# Side-chain substitutions in a minibinder against a DUF4279 protein

The site on this DUF4279 domain-containing protein from Actinomycetes posed a problem of mixed chemistry. A strand rich in acidic residues ran beside aromatic and aliphatic side chains, so a partner had to pair with polar backbone and cover nonpolar surface while accommodating nearby charge. All structures and effects on binding described here were computed rather than measured, and may be mistaken.

Target sequence: MHVNQYAYFALFSRSTSAAEMAAVLGLEPDEITVRGSRRTAPNAIPADHCWKIVCREPGLRVDEQVARIIERLAPHTAAIAALARSLDTENGRSGAVLEVVRCFNDRGAEQHDPSDATTEAPNLFGWHLSREVLDFLQATGAALDVDEYDMTPDHAED

Starting sequence of the 92-residue binder: MKGYFIILEKIDEDRIFVRARRLDDPENRERKMILDIETGEVVFLDEDDEDDEDDEELEDLASLGWSALYVLLDNGEDFSRQPMTVYVKHLR

The predicted pose of the binder on its target:
Amino acid sequence: MHVNQYAYFALFSRSTSAAEMAAVLGLEPDEITVRGSRRTAPNAIPADHCWKIVCREPGLRVDEQVARIIERLAPHTAAIAALARSLDTENGRSGAVLEVVRCFNDRGAEQHDPSDATTEAPNLFGWHLSREVLDFLQATGAALDVDEYDMTPDHAED
Amino acid sequence: MKGYFIILEKIDEDRIFVRARRLDDPENRERKMILDIETGEVVFLDEDDEDDEDDEELEDLASLGWSALYVLLDNGEDFSRQPMTVYVKHLR
Repeated sequence: MHVNQYAYFALFSRSTSAAEMAAVLGLEPDEITVRGSRRTAPNAIPADHCWKIVCREPGLRVDEQVARIIERLAPHTAAIAALARSLDTENGRSGAVLEVVRCFNDRGAEQHDPSDATTEAPNLFGWHLSREVLDFLQATGAALDVDEYDMTPDHAED
Repeated sequence: MKGYFIILEKIDEDRIFVRARRLDDPENRERKMILDIETGEVVFLDEDDEDDEDDEELEDLASLGWSALYVLLDNGEDFSRQPMTVYVKHLR
């Protein structure tokens, strides 16, 4: 079993661009989303602007990815908290999220090369959030979200 | 309370068939829709909408479908092995 996993901290807004968020924070994002950049009609796709700090480095556990993200964000905690409260969100939720994405893919299982260290994900299971991460989420009002995708459809039944 | 269990299947070059079940639905009802990547349109295929006539919920479902699709595409999914099972939790 392969897992392609990454984490990011994101600020979302329907009206505030990633460039505007960067200017307010004094921190350039690693990745952005522009509302409507894929399609503007009949509905904007993607639906929101997004400012992201991202860790996609292969071979890291989720907790390692998150720690690297939070280390970069920690000096900006108060500014992030203030900005997140001002962002246009549904239902009054904070515009901030720490996202963990895990894509499980078994398509290469029968083609694994034993000499390829990158095909063994040594830390597929077990991860945690440190006190420092939890304190950051509390201070900024960010939610934690974990999305897992099964990209091995031959095992998925109707 | 808007978590969904979602399955995606590519119909043709531009269209994705989506089957979605709300995790907290006591009747385990499955919603069906088609996403058209070319036009951005969504067609809901369910015939019985008497128990769920909330247009806001259908719009949320469409948004989740698009979100799941683009996460998969951005991570290299080519739909060569179908159907896909996707576990997606609504952020909102």

In the starting model, the binder's first helix lay against target Arg38, Ile45, Tyr149 and Met151, and its last strand formed backbone hydrogen bonds with target Glu148 and Asp150. Each round altered the best design so far, the incumbent. Substitutions always refer to the binder.

## The loop between helix and strand

Round 1 made Q82N, at a loop glutamine with no persistent target contact. Predicted affinity was higher, and the variant became the incumbent. Asn82 had no persistent contact either, but binder Val88 gained a backbone hydrogen bond with target Glu148, and binder Met1 and Tyr87 gained packing. Any benefit was probably indirect, perhaps through the way the loop positioned the strand.

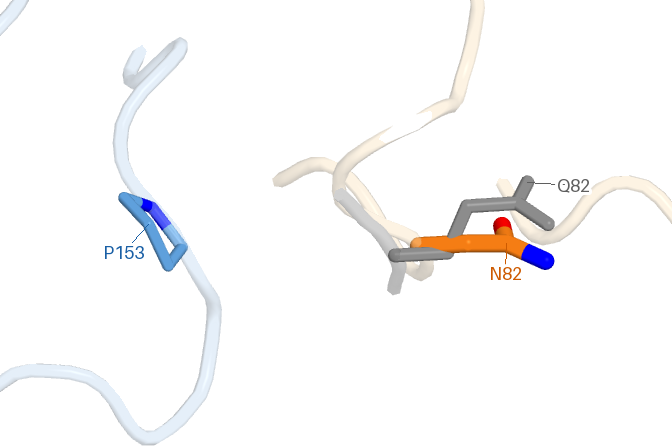
Q82N near target Pro153, with the old side chain in gray, the new one in orange and target residues in blue. Only one of the repeated predictions is pictured each time, with dashes for its possible hydrogen bonds; a bond that most other predictions lack is treated as absent in the text.

In round 2, E77F replaced a glutamate resting against target Met151. Predicted affinity was essentially unchanged, and the incumbent stayed. Phe77 touched the same methionine, but the pose shifted: binder Asn82 reached target Thr152 and Pro153, while binder Tyr87 lost its hold on target Asp150. These gains and losses may have cancelled.

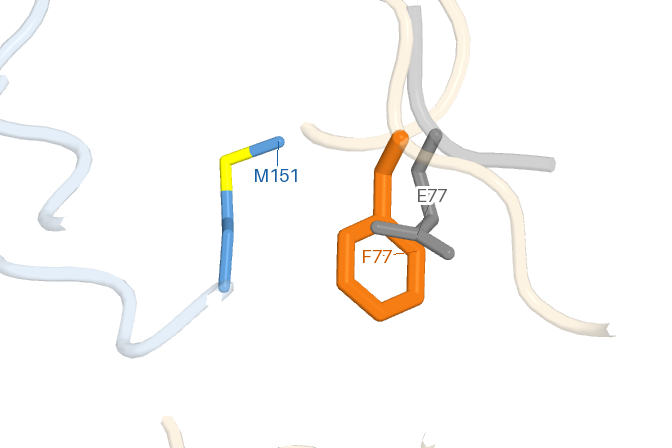
E77F beside target Met151.

## The helix face and the paired strand

Round 3 combined V71F+Y87A+R92Q. Val71 had touched target Tyr149, and Arg92 target Phe12; Tyr87 had lain against target Phe104, Glu148 and Asp150, hydrogen-bonding to the latter two. The combination gave higher predicted affinity and was carried forward. Phe71 spanned target Tyr6, Val101, Cys103 and Tyr149, Ala87 sat against Tyr149, and Gln92 hydrogen-bonded to target Asp145. Backbone pairing with Asp150 passed from binder Thr85 to Val86. Fuller coverage of the nonpolar patch was a plausible cause, although this round could not separate the substitutions.

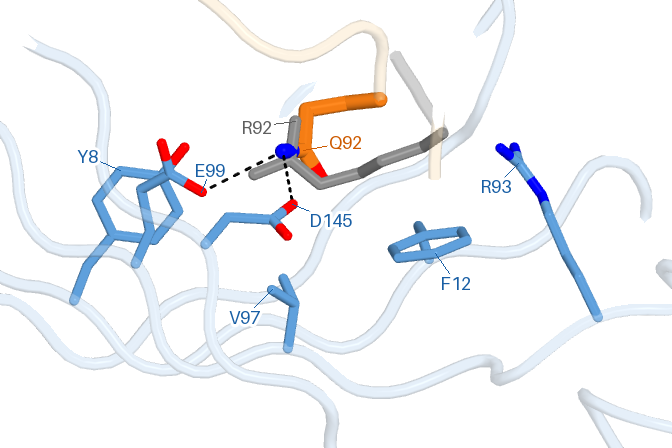
R92Q among target Phe12, Arg93, Val97, Glu99 and Asp145.

F71V+G76I+T85M followed in round 4. Phe71 covered that patch, while Gly76 grazed target Met151 and Thr85 rested on it. Predicted affinity fell far below the incumbent's, and no reliable complex was modelled. Valine had been accommodated in earlier designs, so the loss may have reflected its new context, or crowding by the two larger residues near Met151.

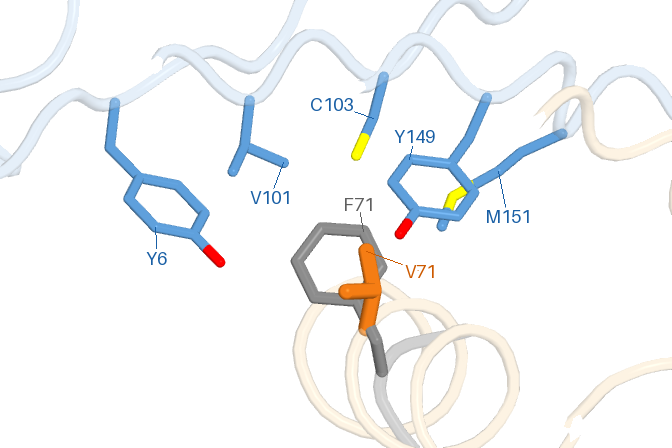
F71V with target Tyr6, Val101, Cys103, Tyr149 and Met151.

Round 5 tested H90E alone. This strand histidine lay against target Asp145 and hydrogen-bonded to the backbone of target Val146 and to Asp147. The result was much lower predicted affinity, with no dependable pose. Glutamate probably brought repulsion between the two aspartates, and its side chain could not donate hydrogen bonds as histidine's could.

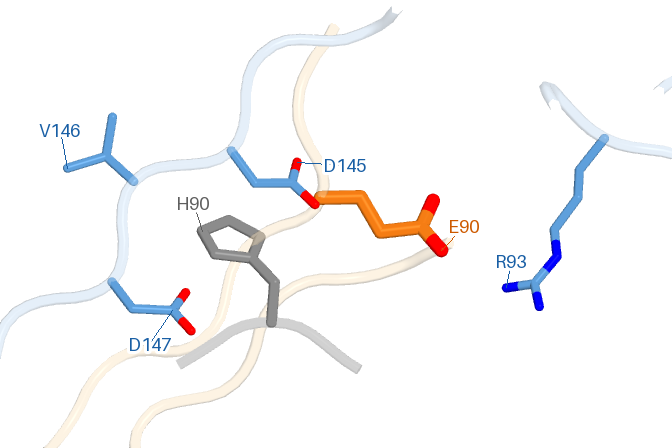
H90E beside target Arg93, Asp145, Val146 and Asp147.

Round 6 changed the helix with W66Y+F71P+L72M. Trp66 had contacted target Asn43, Phe71 the nonpolar patch, and Leu72 target Tyr149 and Met151. Predicted affinity was far lower, and the binder could not be placed with confidence. Proline was the likeliest culprit, since it removed the ring and lacks the amide hydrogen that a helix needs, but it was not tested alone.

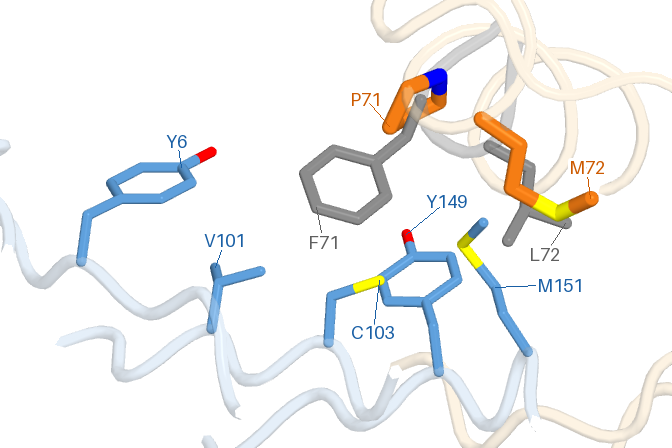
F71P and L72M facing target Tyr6, Val101, Cys103, Tyr149 and Met151.

In round 7, F71L was the sole change, at the ring touching target Tyr6, Val101, Cys103 and Tyr149. It left predicted affinity much lower. Leu71 retained only Tyr149, and on the binder's strand Val86 lost its pairing with target Asp150 and Ala87 its contact with Tyr149. Hydrophobicity alone was evidently insufficient: the reach of the flat ring seemed to matter, possibly also for seating the strand.

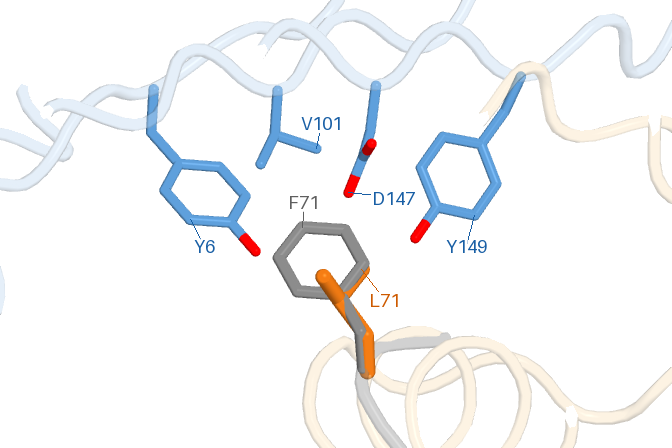
F71L near target Tyr6, Val101, Asp147 and Tyr149.

Round 8 introduced V86L+V88R+H90Q along the strand. The valines paired through their backbones with target Asp150 and Glu148, respectively, and His90 engaged target Asp145 to Asp147. Much lower predicted affinity resulted, and the pose was uncertain. Giving up two strand-favoring, β-branched residues along with the histidine may have undermined the pairing.

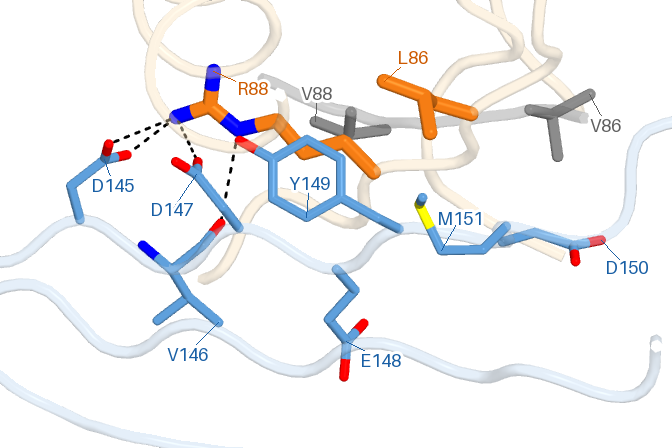
V86L and V88R along the target segment from Asp145 to Met151.

For round 9 the substitutions were M1F+N75F+A87R. Met1 had touched target Phe12 and Asp145, Asn75 target Cys103, and Ala87 target Tyr149. Predicted affinity was again far lower, without a credible complex. Each side chain grew, so crowding was possible, but none could be singled out.

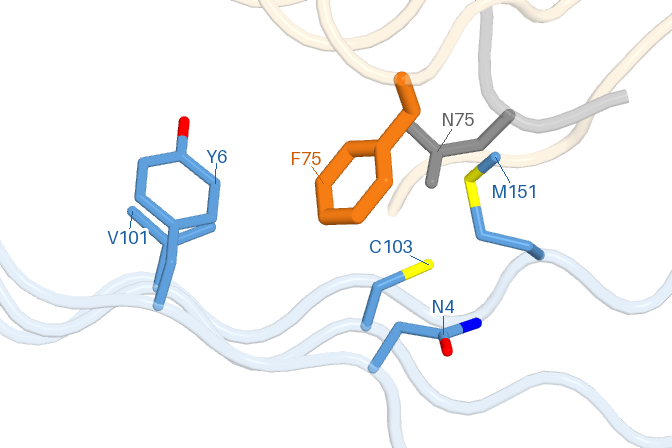
N75F near target Asn4, Tyr6, Val101, Cys103 and Met151.

Round 10 made N82D+V88K+Q92R. Asn82 only brushed the target loop from Thr152 to His155, Val88 paired with target Glu148, and Gln92 hydrogen-bonded to target Asp145. This variant had far lower predicted affinity and no settled pose. Arg92 had been tolerated earlier, which cast more suspicion on placing aspartate near target Asp154 or on losing the strand valine.

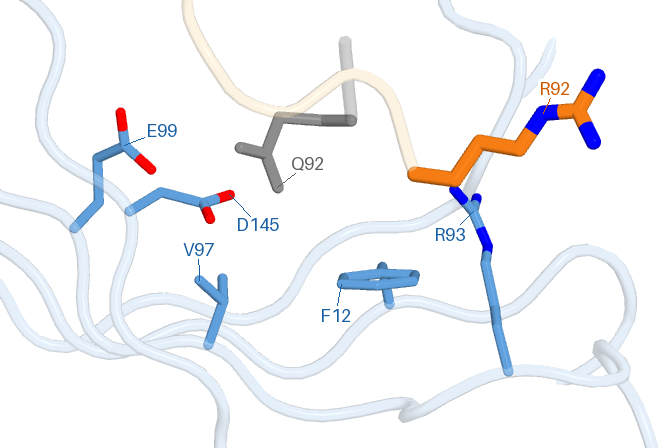
Q92R among target Phe12, Arg93, Val97, Glu99 and Asp145.

Y70F+L72E+A87N made up round 11. Tyr70 had rested on target Pro42, Leu72 on target Tyr149 and Met151, and Ala87 on Tyr149. Predicted affinity dropped steeply, and no trustworthy pose emerged. Burying a carboxylate against tyrosine and methionine would be costly, making Glu72 a reasonable, though unproven, explanation.

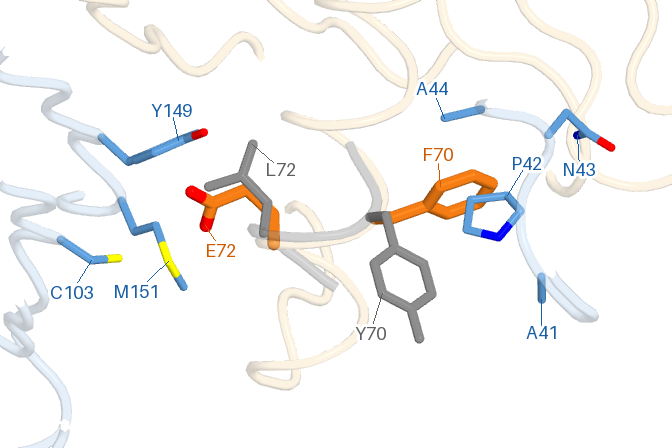
L72E and Y70F with target Pro42, Asn43, Cys103, Tyr149 and Met151.

## The C-terminus and the contacts around the helix

Round 12 applied Q92L to the terminal glutamine that hydrogen-bonded to target Asp145. Predicted affinity was about the same, so the incumbent was retained. In a shifted pose, Leu92 nestled against target Phe12 and Val97 and made a backbone hydrogen bond to target Arg93. The strand's pairing was rearranged, and binder His90 lost a hydrogen bond to target Asp147. New nonpolar contact apparently offset the lost polar ones.

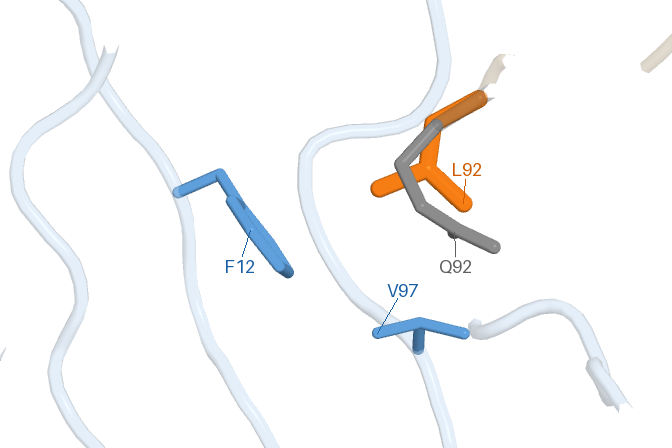
Q92L beside target Phe12 and Val97.

In round 13, W66T+R81Y+N82Y replaced the tryptophan touching target Asn43, an arginine forming salt bridges with target Asp106 and Glu110, and the asparagine skirting target Thr152 to His155. Predicted affinity was much lower, with the binder's placement unresolved. Loss of the salt bridges or of the large helix side chain could each have contributed.

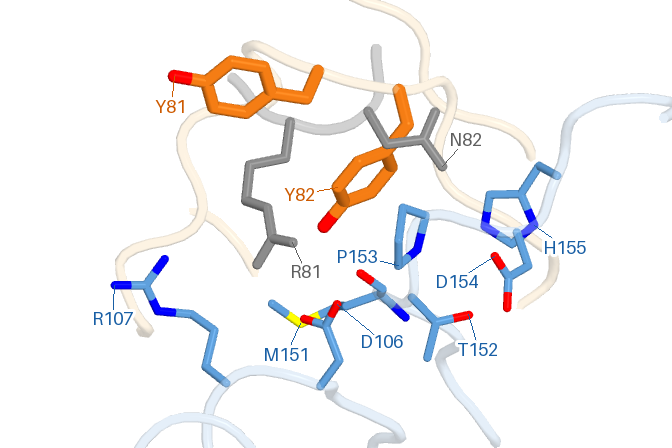
N82Y and R81Y near target Asp106, Arg107 and the segment from Met151 to His155.

Round 14 joined Y70V+F71L+N82I, affecting the helix contacts with target Pro42 and the nonpolar patch, and the light loop contact around target Pro153. The variant fell far short of the incumbent in predicted affinity and yielded no reliable pose. F71L had caused a large loss by itself, so little could be concluded about the other two.

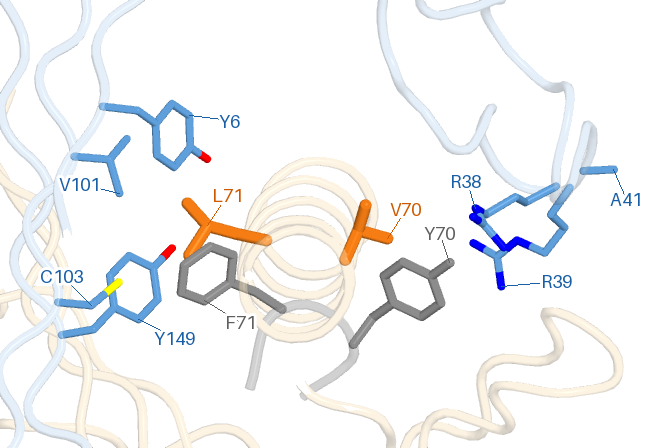
F71L and Y70V with target Tyr6, Arg38, Val101, Cys103 and Tyr149.

Round 15 returned to the hydrogen-bonding partner of target Asp145 with Q92E. Predicted affinity was far lower, and no convincing complex formed in the model. Glutamate matches glutamine closely in shape, and arginine and leucine had both been accommodated here, so negative charge near target Asp145 and Glu99 was the probable cause.

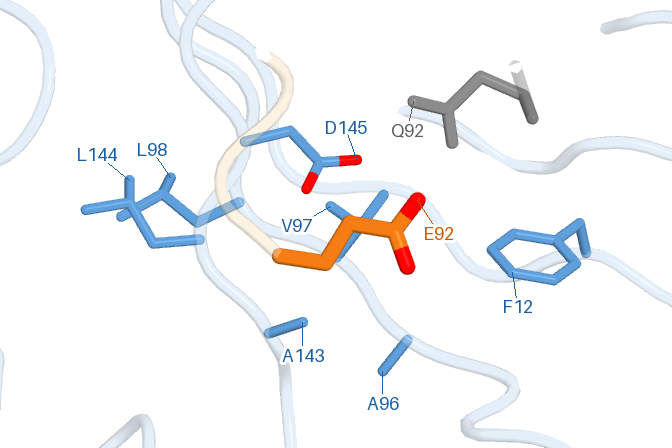
Q92E near target Phe12, Val97, Ala143 and Asp145.

A68S+Y70F+E77D was examined in round 16. Ala68 had grazed target Tyr149, Tyr70 touched target Pro42, and Glu77 lay against target Met151. A large decrease in predicted affinity followed. Phe70 contacted target Arg38 and Ile45, while Ser68 and Asp77 made no lasting contact. Uncovering Met151 and weakening the helix with serine were possible factors, but the contacts did not clearly account for so large a loss.

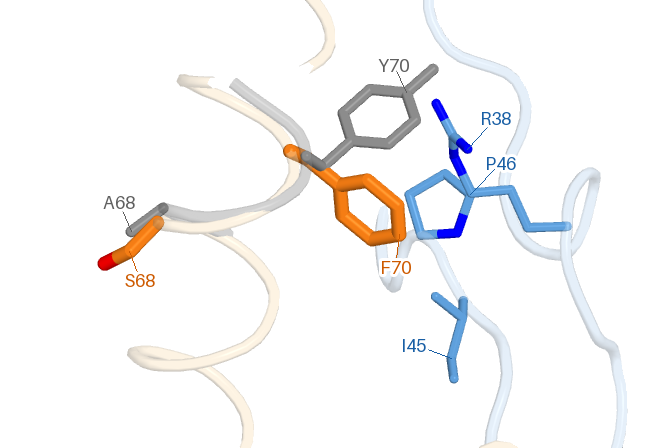
Y70F and A68S with target Arg38, Ile45 and Pro46.

Round 17 brought together L72F+E77F+V86S. Leu72 touched target Tyr149 and Met151, Glu77 touched Met151, and Val86 paired with the backbone of target Asp150. Predicted affinity was much higher, and this variant became the incumbent. Each new residue kept its predecessor's partners, so the contacts alone did not explain the gain. Two rings may have enclosed Met151 more snugly, as aromatic groups associate favorably with methionine sulfur. E77F alone had been neutral in an earlier design, however, and no single substitution could be credited.

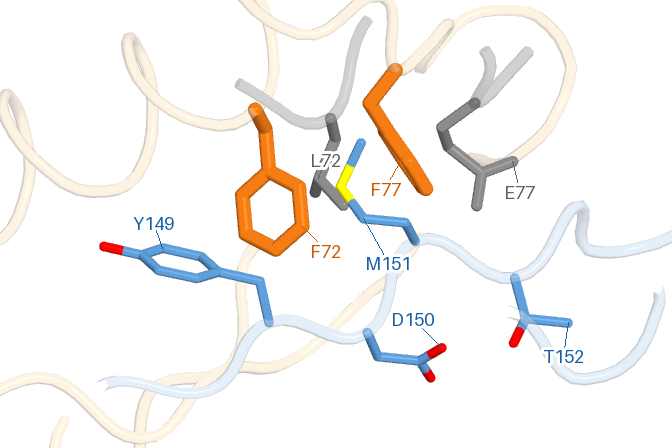
L72F and E77F beside target Tyr149, Asp150, Met151 and Thr152.

Round 18 made E38Y, at a loop residue whose backbone hydrogen-bonded to target Arg39. Predicted affinity showed no appreciable change, and the incumbent stood. Tyr38 preserved that bond, as expected of a contact that did not use the side chain.

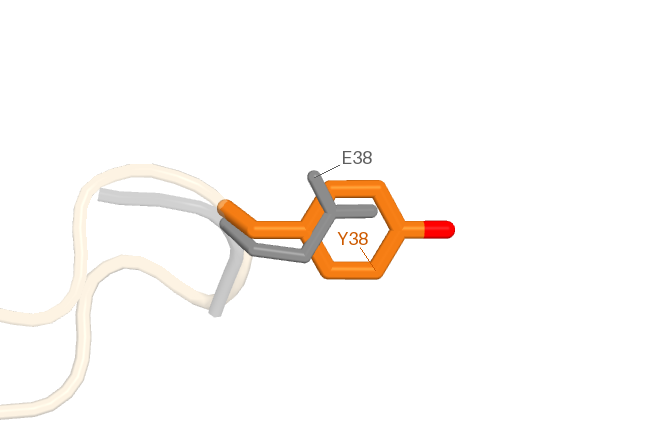
E38Y, with no target residue close enough to be drawn.

## The interface as a whole

The best design came from round 17 and carried V71F+L72F+E77F+Q82N+V86S+Y87A+R92Q. Its predicted affinity was far higher than the starting design's, and its interface was modelled with confidence.

Final sequence: MKGYFIILEKIDEDRIFVRARRLDDPENRERKMILDIETGEVVFLDEDDEDDEDDEELEDLASLGWSALYFFLDNGFDFSRNPMTSAVKHLQ

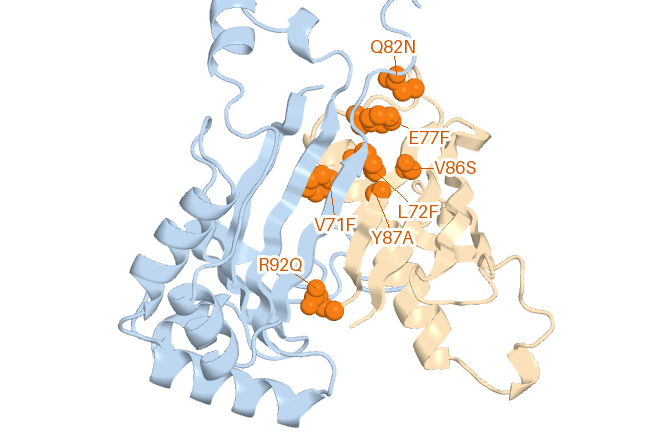
The final complex, with the target in pale blue, the binder in pale orange and side chains that differ from the start as orange spheres.

The predictions favored an aromatic helix face beside a paired strand. Binder position 71 did best with phenylalanine, reaching target Val101, Cys103 and Tyr149. Phenylalanines at binder positions 72 and 77 covered target Met151, although their benefit appeared only together with Ser86. Binder Trp66, Tyr70 and Asp74 extended the modelled interface to target Ile45 and Arg38.

Along the strand, the favored arrangement paired the backbones of binder Ser86 and Val88 with target Asp150 and Glu148, with a small Ala87 between them. Binder Lys89 formed a salt bridge with target Asp147, and His90 supplied hydrogen bonds beside it. At the margins, the predictions preferred asparagine to glutamine at binder position 82, and accepted glutamine or leucine at 92 and glutamate or tyrosine at 38. They most clearly disfavored shrinking binder Phe71 to leucine and placing glutamate at binder position 90 or 92, next to the target's acidic strand.